# Reading a nanobody interface on RsmD

The target is RsmD, a bacterial methyltransferase that modifies a guanine in 16S rRNA.

Target sequence: MPPWNERYTVKITGGKERGRKIPVKTASARAPLRPTSAKVKEALFNILGQALKGSRFLDLYAGTGAVGMEALSRGAREAVFVEINKDRCRLIKEISERLGYEGRIRVHRMDARRYLERARQRGETFDQIFIDPPYQSGEIKRILPLISDGLILSEDGIIIIEHSSKITLPEESGNLRKGKTYRYGDTSLTIYRLYQQGGKIK

Starting nanobody: QLQLVESGGGLVQAGGSMRLSCAASRNTKSLDVGWHRQAPGKQRELVAKIYKNFPLQADSVKGRFTISRDNTKNTVYLQMNSLKVEDTAVYYCAAYPKRGSTPYWGQGTQVTVSS

Co-folded model of the target and the binder:
């Protein structure tokens, strides 16, 4: 079998780089990777819509960086990638170079929870935070308290959690309120926003 | 570039009140503004933030601290009531562009609550 096929290729499906395919090297894929499916990625960016333009995007469990690169192609101003694996961090930088995004990314090789604590301390904010940890309900429960005060979100910022459809996420976490959950078979996307008096997030 | 200068800190007895001020070098009406604090040995934390249309308070100070702003004076206030020793920290003013970014920070003002 060839080591390169569509399962090992980062595909850009929208925006300025629509149709670009960037092969992922076999050595970079030695650690198990479960990239976001094309269907779920399309759904995510349909949900984000025009809010993405000019925004700052956080890809918290970046993997190959496919989601963060898609955000840039669709008009995000900047993407920040958090990935603990050294080889995947190198891959993210290489992909960004091929797409001409070097000046619009930051890659942090560190644990996601440690990154969130540091970002809060530094007062950093994001317009979108994408969270797709390994399928374990425990990790999402450990992440939510770290972002529940809303410090890391801009006013109209949104948190998107990709999770198993078998898991129901809390309606509230500190200053965060759960919006709509979108189900795509065994995978769901759940939205959180800052509480604003008078309304549910749709 | 936007500059922020905090004032009003100092020593206060537990149970007392204090008002912090943050003077901005230009109008912040279109920005989110907030107060953070850092106690010795702890991470900096949000205390209160005023978005364009609403205030937000951390759970640790809910009901005791109130953030407000006066756009005619380019000033943001933090009213701190029922102060506890645990509120001892350096308090920082922050201003946030509407889009995600690193905020503009002030230099901080020390608040010390004595028992």
């Amino acid at each position: 079998m060839p080591p390169w096929n569509e399962r090992y290729t980062v595909k850009i499906t929208g925006g300025k780089e629509r149709g670009r395919k960037i092969p992922v090297k076999t050595a970079s894929a030695r650690a198990p990777l479960r990239p976001t499916s094309a269907k779920v990625k399309e759904a995510l960016f349909n949900i984000l819509g025009q809010a993405l333009k000019g925004s700052r995007f956080l890809d918290l469990y970046a993997g190959t960086g496919a989601v963060g690169m898609e955000a840039l192609s669709r008009g995000a101003r900047e993407a920040v990638f958090v990935e603990i694996n050294k080889d995947r961090c190198r891959l993210i930088k290489e992909i960004s170079e091929r797409l001409g995004y070097e000046g619009r990314i930051r890659v942090h090789r560190m644990d996601a929870r440690r990154y969130l604590e540091r970002a809060r301390q530094r007062g950093e904010t994001f317009d979108q935070i994408f969270i797709d940890p390994p399928y374990q309900s425990g990790e999402i429960k450990r992440i939510l308290p770290l972002i529940s005060d809303g410090l890391i979100l801009s006013e109209d910022g949104i948190i998107i959690i990709e999770h198993s459809s078998k898991i129901t996420l809390p309606e509230e976490s500190g200053n965060l309120r759960k919006g709509k959950t979108y189900r795509y078979g065994d995978t769901s996307l759940t939205i959180y926003r800052l509480y604003q008096q008078g309304g549910k997030i749709k | 570039q936007l500059q922020l200068v905090e004032s009003g800190g100092g020593l206060v007895q537990a149970g007392g009140s204090m008002r912090l001020s943050c003077a901005a070098s230009r109008n912040t009406k279109s920005l989110d503004v907030g107060w953070h604090r850092q106690a010795p040995g702890k991470q900096r934390e949000l205390v209160a933030k005023i978005y364009k249309n609403f205030p937000l308070q951390a759970d640790s100070v809910k009901g005791r601290f109130t953030i407000s702003r006066d756009n005619t004076k380019n000033t943001v206030y933090l009213q701190m009531n029922s102060l506890k020793v645990e509120d001892t920290a350096v308090y920082y003013c922050a201003a946030y562009p509407k889009r995600g970014s690193t905020p503009y920070w002030g230099q901080g003002t020390q608040v010390t609550v004595s028992s």

The site consists mostly of loops, including target K53–S55, G123–D127 and L153–E155. Numbering is sequential along each chain, and residues belong to the nanobody unless marked as the target's.

All structures and outcomes here are computed predictions, and real binding may differ. Each variant is built on and compared with the template, the best design so far. Its mutations are kept only if it becomes the template.

## L56F and S101R

Q: L56 in CDR2 rests on target N175, and S101 in CDR3 forms backbone hydrogen bonds with target T125. What word describes the predicted effect of L56F and S101R?

A: Decline, and a large one. No reliable pose emerges, so contacts cannot explain it.

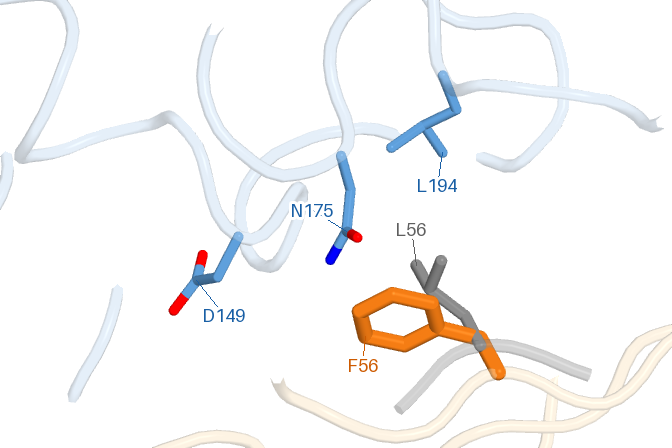
L56F overlaid on the template pose, with the old side chain gray, the new one orange and target D149, N175 and L194 blue. Throughout, dashed lines are the polar contacts of just the one model drawn; the text follows the consensus of the predictions, so the two can differ.

## K49W, F54H and R99E

Q: In CDR2, K49 hydrogen-bonds to target L153's backbone and F54 touches target E155 and Q196. CDR3's R99 bonds to the backbone of target A51, K53 and G54. Are these mutations expected to increase affinity?

A: No; a large decrease is expected, with no dependable pose. Glutamate cannot donate hydrogen bonds to backbone carbonyls as arginine can, which may contribute.

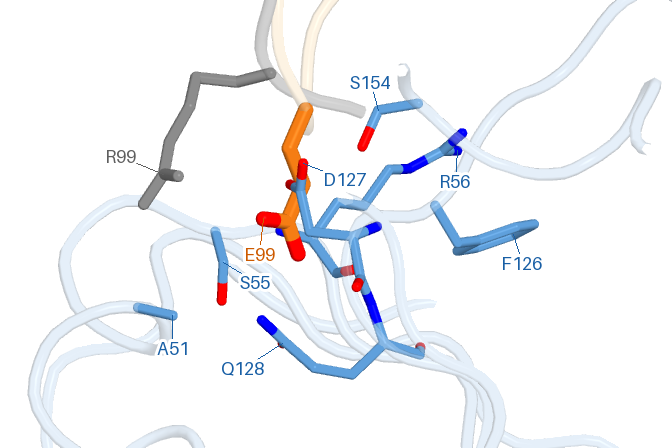
R99E overlaid near target A51, S55 and D127.

## N53M, S101D and T102L

Q: N53 grazes target E155, S101 pairs with target T125, and T102 brushes target R122 and E124. What's the verdict on these replacements?

A: Unfavourable, with weaker predicted binding. The pose is uncertain and the cause unresolved.

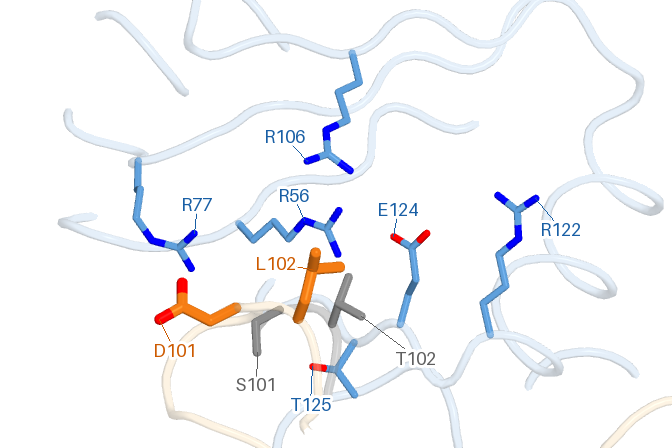
S101D and T102L overlaid near target R122, E124 and T125.

## D32H, Q57T and S101H

Q: CDR1's D32 lies near the similarly charged target E155, Q57 skims target N175, and S101 bonds to target T125. How does predicted binding respond to these mutations?

A: It declines sharply, without a trustworthy pose. Any relief of charge repulsion is apparently outweighed.

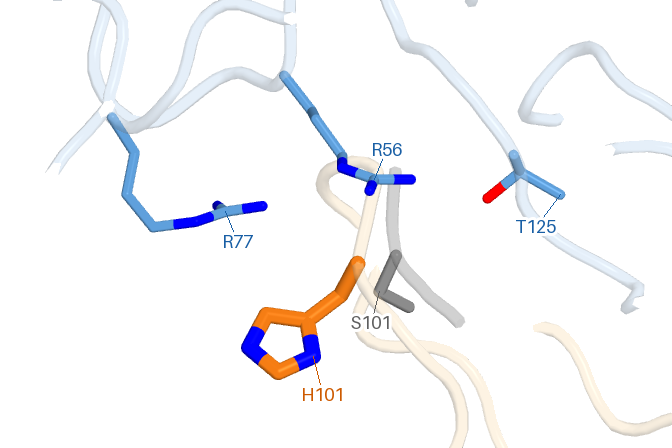
S101H beside target R56, R77 and T125.

## F54L and L56Y

Q: F54 lies against target E155 and Q196, and L56 against target N175. Should F54L with L56Y raise affinity?

A: No; a steep drop is predicted, and placement is unclear. Both variants with an aromatic residue at 56 fare badly, so a ring may fit poorly there, though neither isolates it.

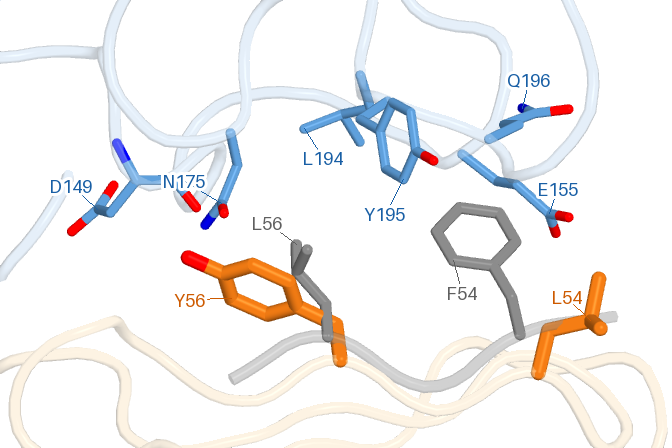
F54L and L56Y overlaid near target E155, N175 and L194.

## K49G, Q57L and P103G

Q: K49 bonds to target L153, Q57 grazes target N175, and CDR3's P103 sits on target G123. What's the verdict on this variant?

A: Unfavourable, with much weaker modelled binding and no settled pose. The glycines may make the binding loops too flexible.

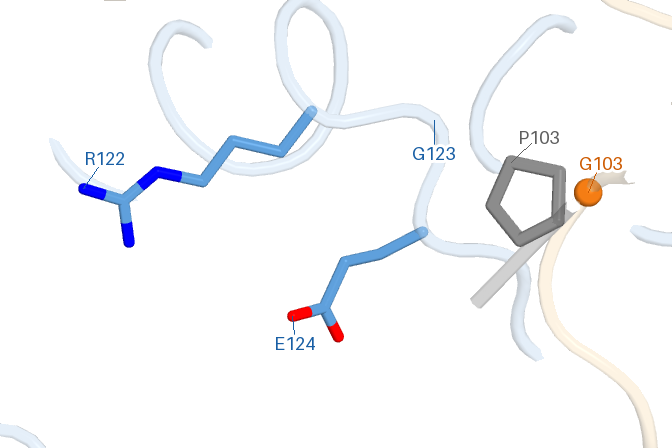
P103G beside target R122, G123 and E124.

## D32F and S101Y

Q: D32 neighbours target E155, and S101 pairs with target T125. What is the predicted consequence of making both aromatic?

A: A large decline. The nanobody cannot be placed reliably, perhaps because bulky rings suit these polar surroundings poorly.

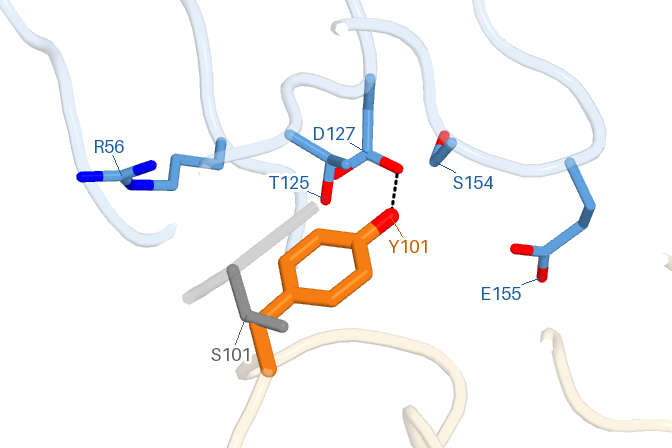
S101Y near target R56, T125 and D127.

## D32H, Y51K and S101T

Q: D32 is near target E155, CDR2's Y51 leans on target E155 and L194, and S101 bonds to target T125. Is this variant expected to bind more tightly?

A: No; far weaker binding is expected, with the pose in doubt. Lysine could complement target E155, but may be a poor substitute for tyrosine's broad packing surface.

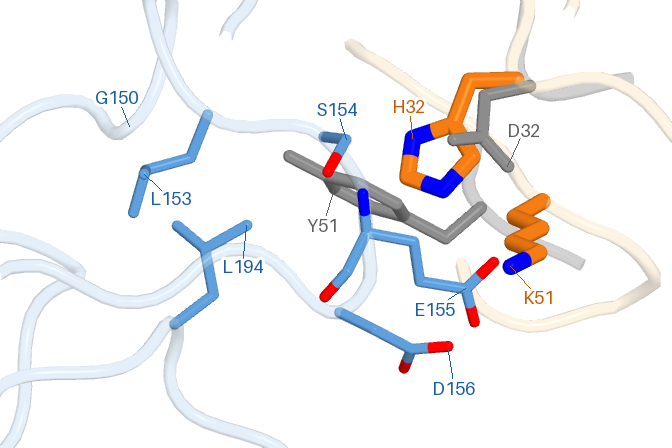
Y51K and D32H overlaid near target S154, E155 and L194.

## F54I and P103G

Q: F54 contacts target E155 and Q196, while P103 meets target G123. How do F54I and P103G fare?

A: Unfavourably: predicted binding is much weaker, and no convincing pose appears. P103G recurs in a large decline, hinting that proline's rigidity matters.

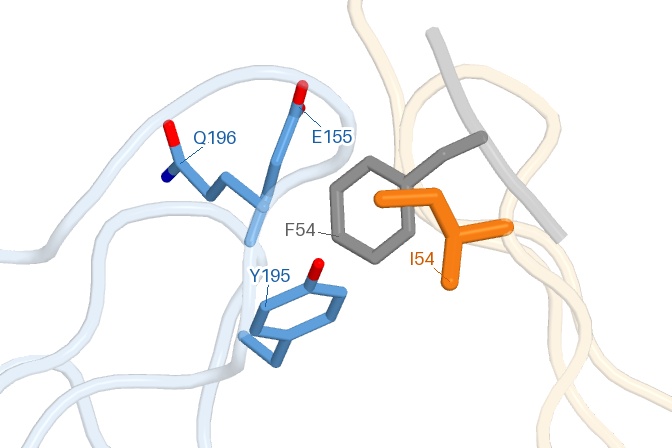
F54I beside target E155, Y195 and Q196.

## F54L, P55T and Q57Y

Q: F54 touches target E155 and Q196, P55 has no lasting contact, and Q57 skims target N175. What word describes this variant's predicted binding?

A: Improvement, and it becomes the template. L54 nestles against target L194 and Y195, T55 grazes target Y195, and Y57 has no stable partner. Y51 gains a hydrogen bond to target G150's backbone and contact with target S154, while N53's backbone bonds to target E155.

Leucine may suit this hydrophobic patch and help CDR2 settle. However, F54L also appears in a decline alongside L56Y, so credit belongs to the combination.

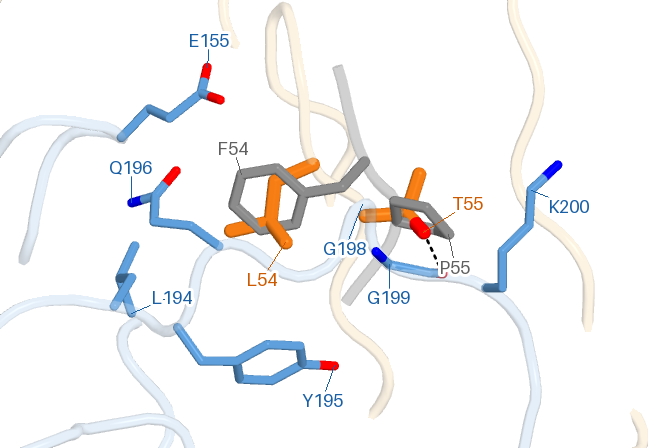
F54L and P55T beside target E155, L194 and Y195.

## Y51V, Y57F and R99G

Q: Y51 now bonds to the backbone of target G150 and L153, and Y57 is unengaged. R99 bonds to target A51 and K53 and forms a salt bridge with target D127. Are these mutations expected to increase affinity?

A: No; a large decrease is expected, without a clear pose. Losing the side-chain hydrogen bonds at 51 and 99 is a plausible cause.

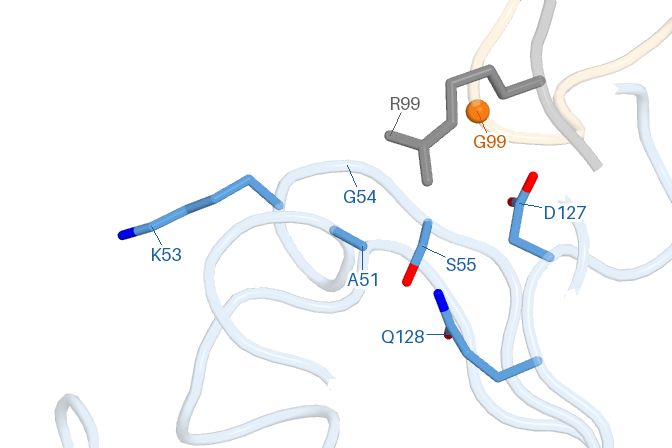
R99G near target A51, K53 and D127.

## N53S and S101T

Q: Through their backbones, N53 bonds to target E155 and S101 to target T125. What's the verdict on N53S with S101T?

A: Favourable: predicted binding improves, making this the template. Those backbone bonds persist and S53 adds a side-chain hydrogen bond to target E155, although Y51 loses its bond to target G150. Serine's hydroxyl may anchor CDR2, and branched threonine may favour an extended backbone, but their contributions cannot be separated.

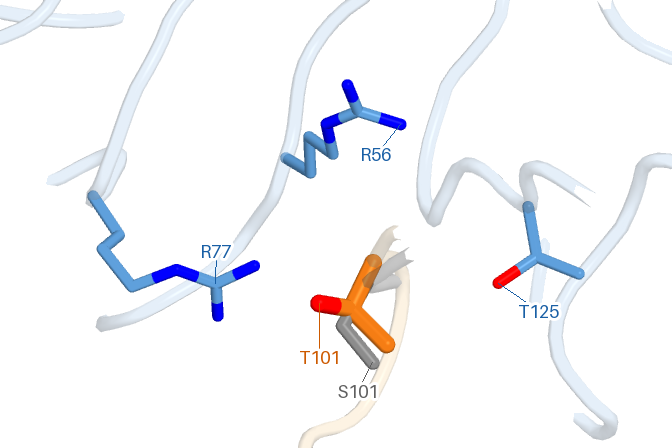
S101T beside target R56, R77 and T125.

## Y51Q, Y96Q and R99S

Q: Y51 engages target L153–E155 and L194, CDR3's Y96 meets target G123 and T125, and R99 bonds to target A51 and K53. What is the predicted consequence of these mutations?

A: A large decline. Q51 touches target S154 and bonds to target E155's backbone, but loses target L153 and L194. Q96 disengages. S99 bonds to target R77, T125 and D127, while G100 loses its bonds to target R77 and D127. The new polar contacts apparently cannot replace aromatic packing and arginine's reach.

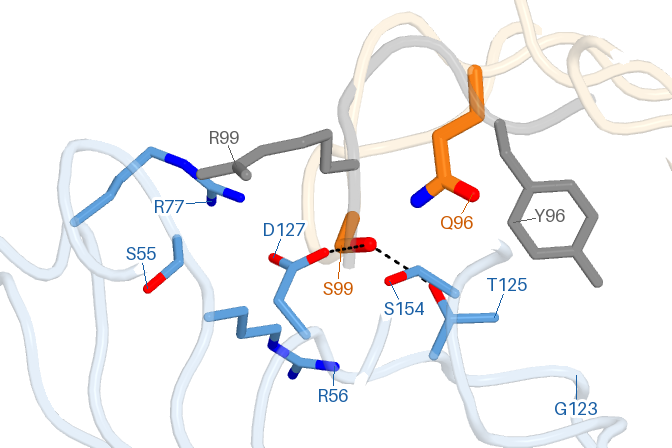
R99S and Y96Q near target R77, G123, T125 and D127.

## D32T and R99S

Q: D32 sits by target E155, and R99 reaches target A51 and K53. Should D32T with R99S strengthen binding?

A: No; much weaker binding is predicted, with uncertain placement. Serine is probably too short to reach arginine's backbone partners.

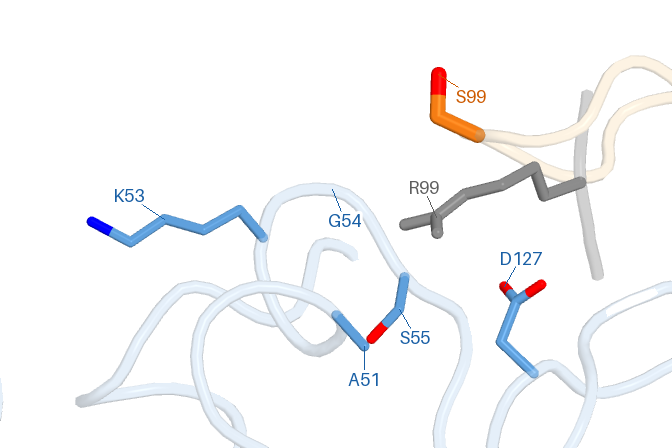
R99S near target A51, K53 and S55.

## K29S, K52G and R99S

Q: CDR1's K29 has no regular partner, K52's backbone bonds to target E155, and R99 holds target A51 and K53. What's the verdict on shortening all three?

A: Unfavourable, with far weaker computed binding and no reliable pose. Arginine's loss is again a suspect, though glycine may also loosen CDR2.

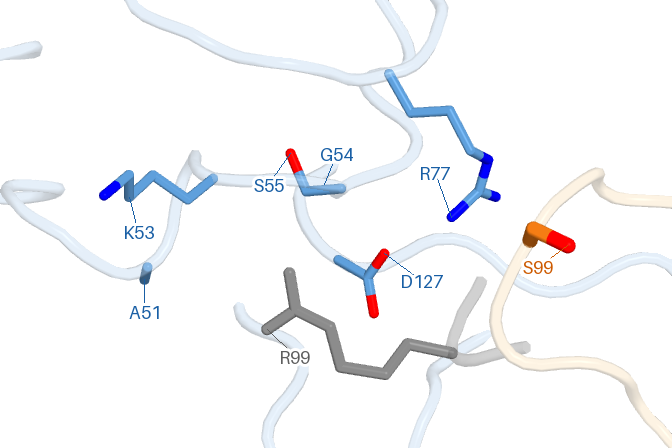
R99S overlaid near target A51, K53 and D127.

## K98S and T101S

Q: K98 presses against target R77, another positive residue, and T101 pairs with target T125. What does serine at both positions do to predicted binding?

A: It declines steeply, and the pose becomes doubtful. Lysine's packing or threonine's shape may matter more than relieving repulsion.

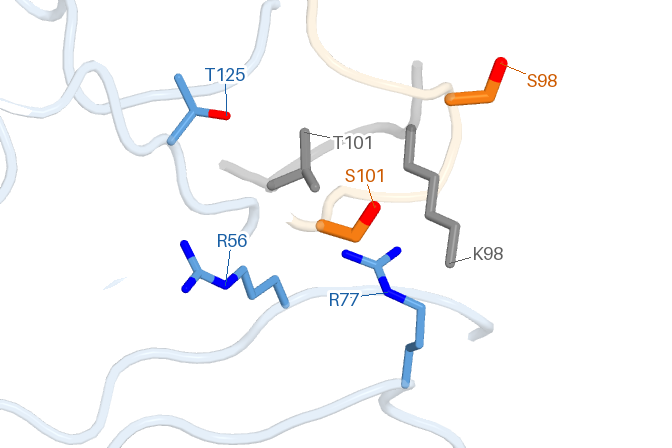
T101S and K98S overlaid near target R56, R77 and T125.

## Y96Q and R99S

Q: Y96 bonds to target G123 and lies against target T125, while R99 bonds to target A51 and K53. Is this pair of mutations expected to raise affinity?

A: No; a large decrease is expected, with no secure pose. Y51 is intact here, so the CDR3 pair alone is damaging, probably by removing that loop's anchors.

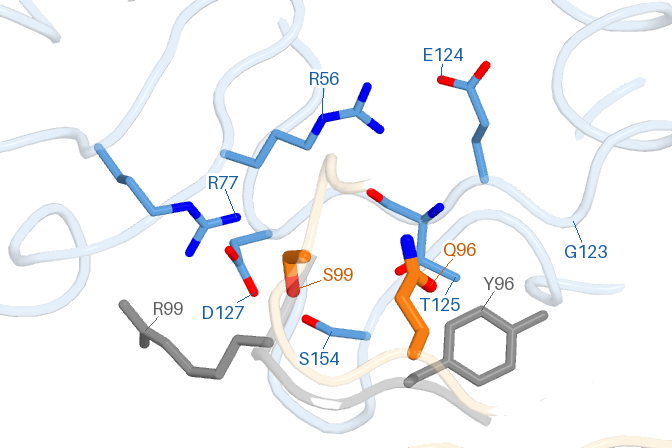
R99S and Y96Q overlaid near target G123, T125 and D127.

## S53I, T102H and P103Y

Q: S53 bonds to target E155, T102 rests on target E124, and P103 on target G123. What's the verdict on these larger side chains?

A: Unfavourable: predicted binding is far weaker and the pose unresolved. Isoleucine lacks serine's hydroxyl, and the aromatic rings may crowd the target loop.

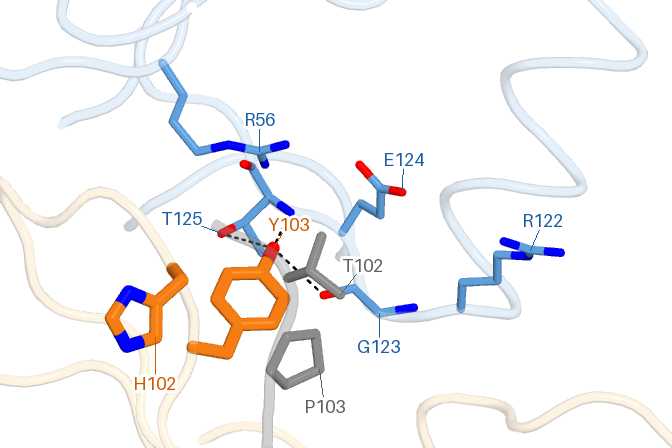
P103Y and T102H beside target R122, G123 and E124.

## What the target wants

The best design carries N53S, F54L, P55T, Q57Y and S101T. It is predicted to bind far better than the start, with moderate confidence in its interface.

Final sequence: QLQLVESGGGLVQAGGSMRLSCAASRNTKSLDVGWHRQAPGKQRELVAKIYKSLTLYADSVKGRFTISRDNTKNTVYLQMNSLKVEDTAVYYCAAYPKRGTTPYWGQGTQVTVSS

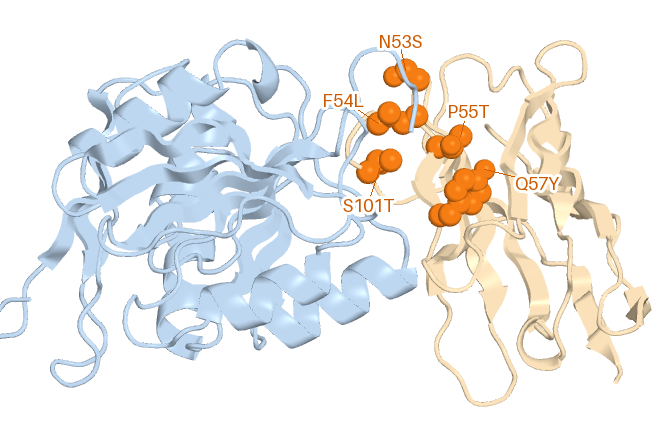
The final complex, with the target pale blue, the nanobody pale orange and mutated side chains as orange spheres.

In CDR2, the predictions favour tyrosine at 51 against target L153–E155, a small hydrogen-bond donor at 53 for target E155, and leucines at 54 and 56 around target L194.

In CDR3, they favour tyrosine at 96 and proline at 103 against target G123, and a long arginine at 99 reaching the backbone of target A51 and K53. G100 and T101 supply backbone bonds to target R77, D127 and T125.

The predictions discourage replacing Y51 or R99, introducing glycines, and placing aromatics at 56 or bulky or charged residues at 101. Variants that remove the like charges at 32 or 98 also decline. Because every variant combines mutations, these preferences for single positions remain inferences.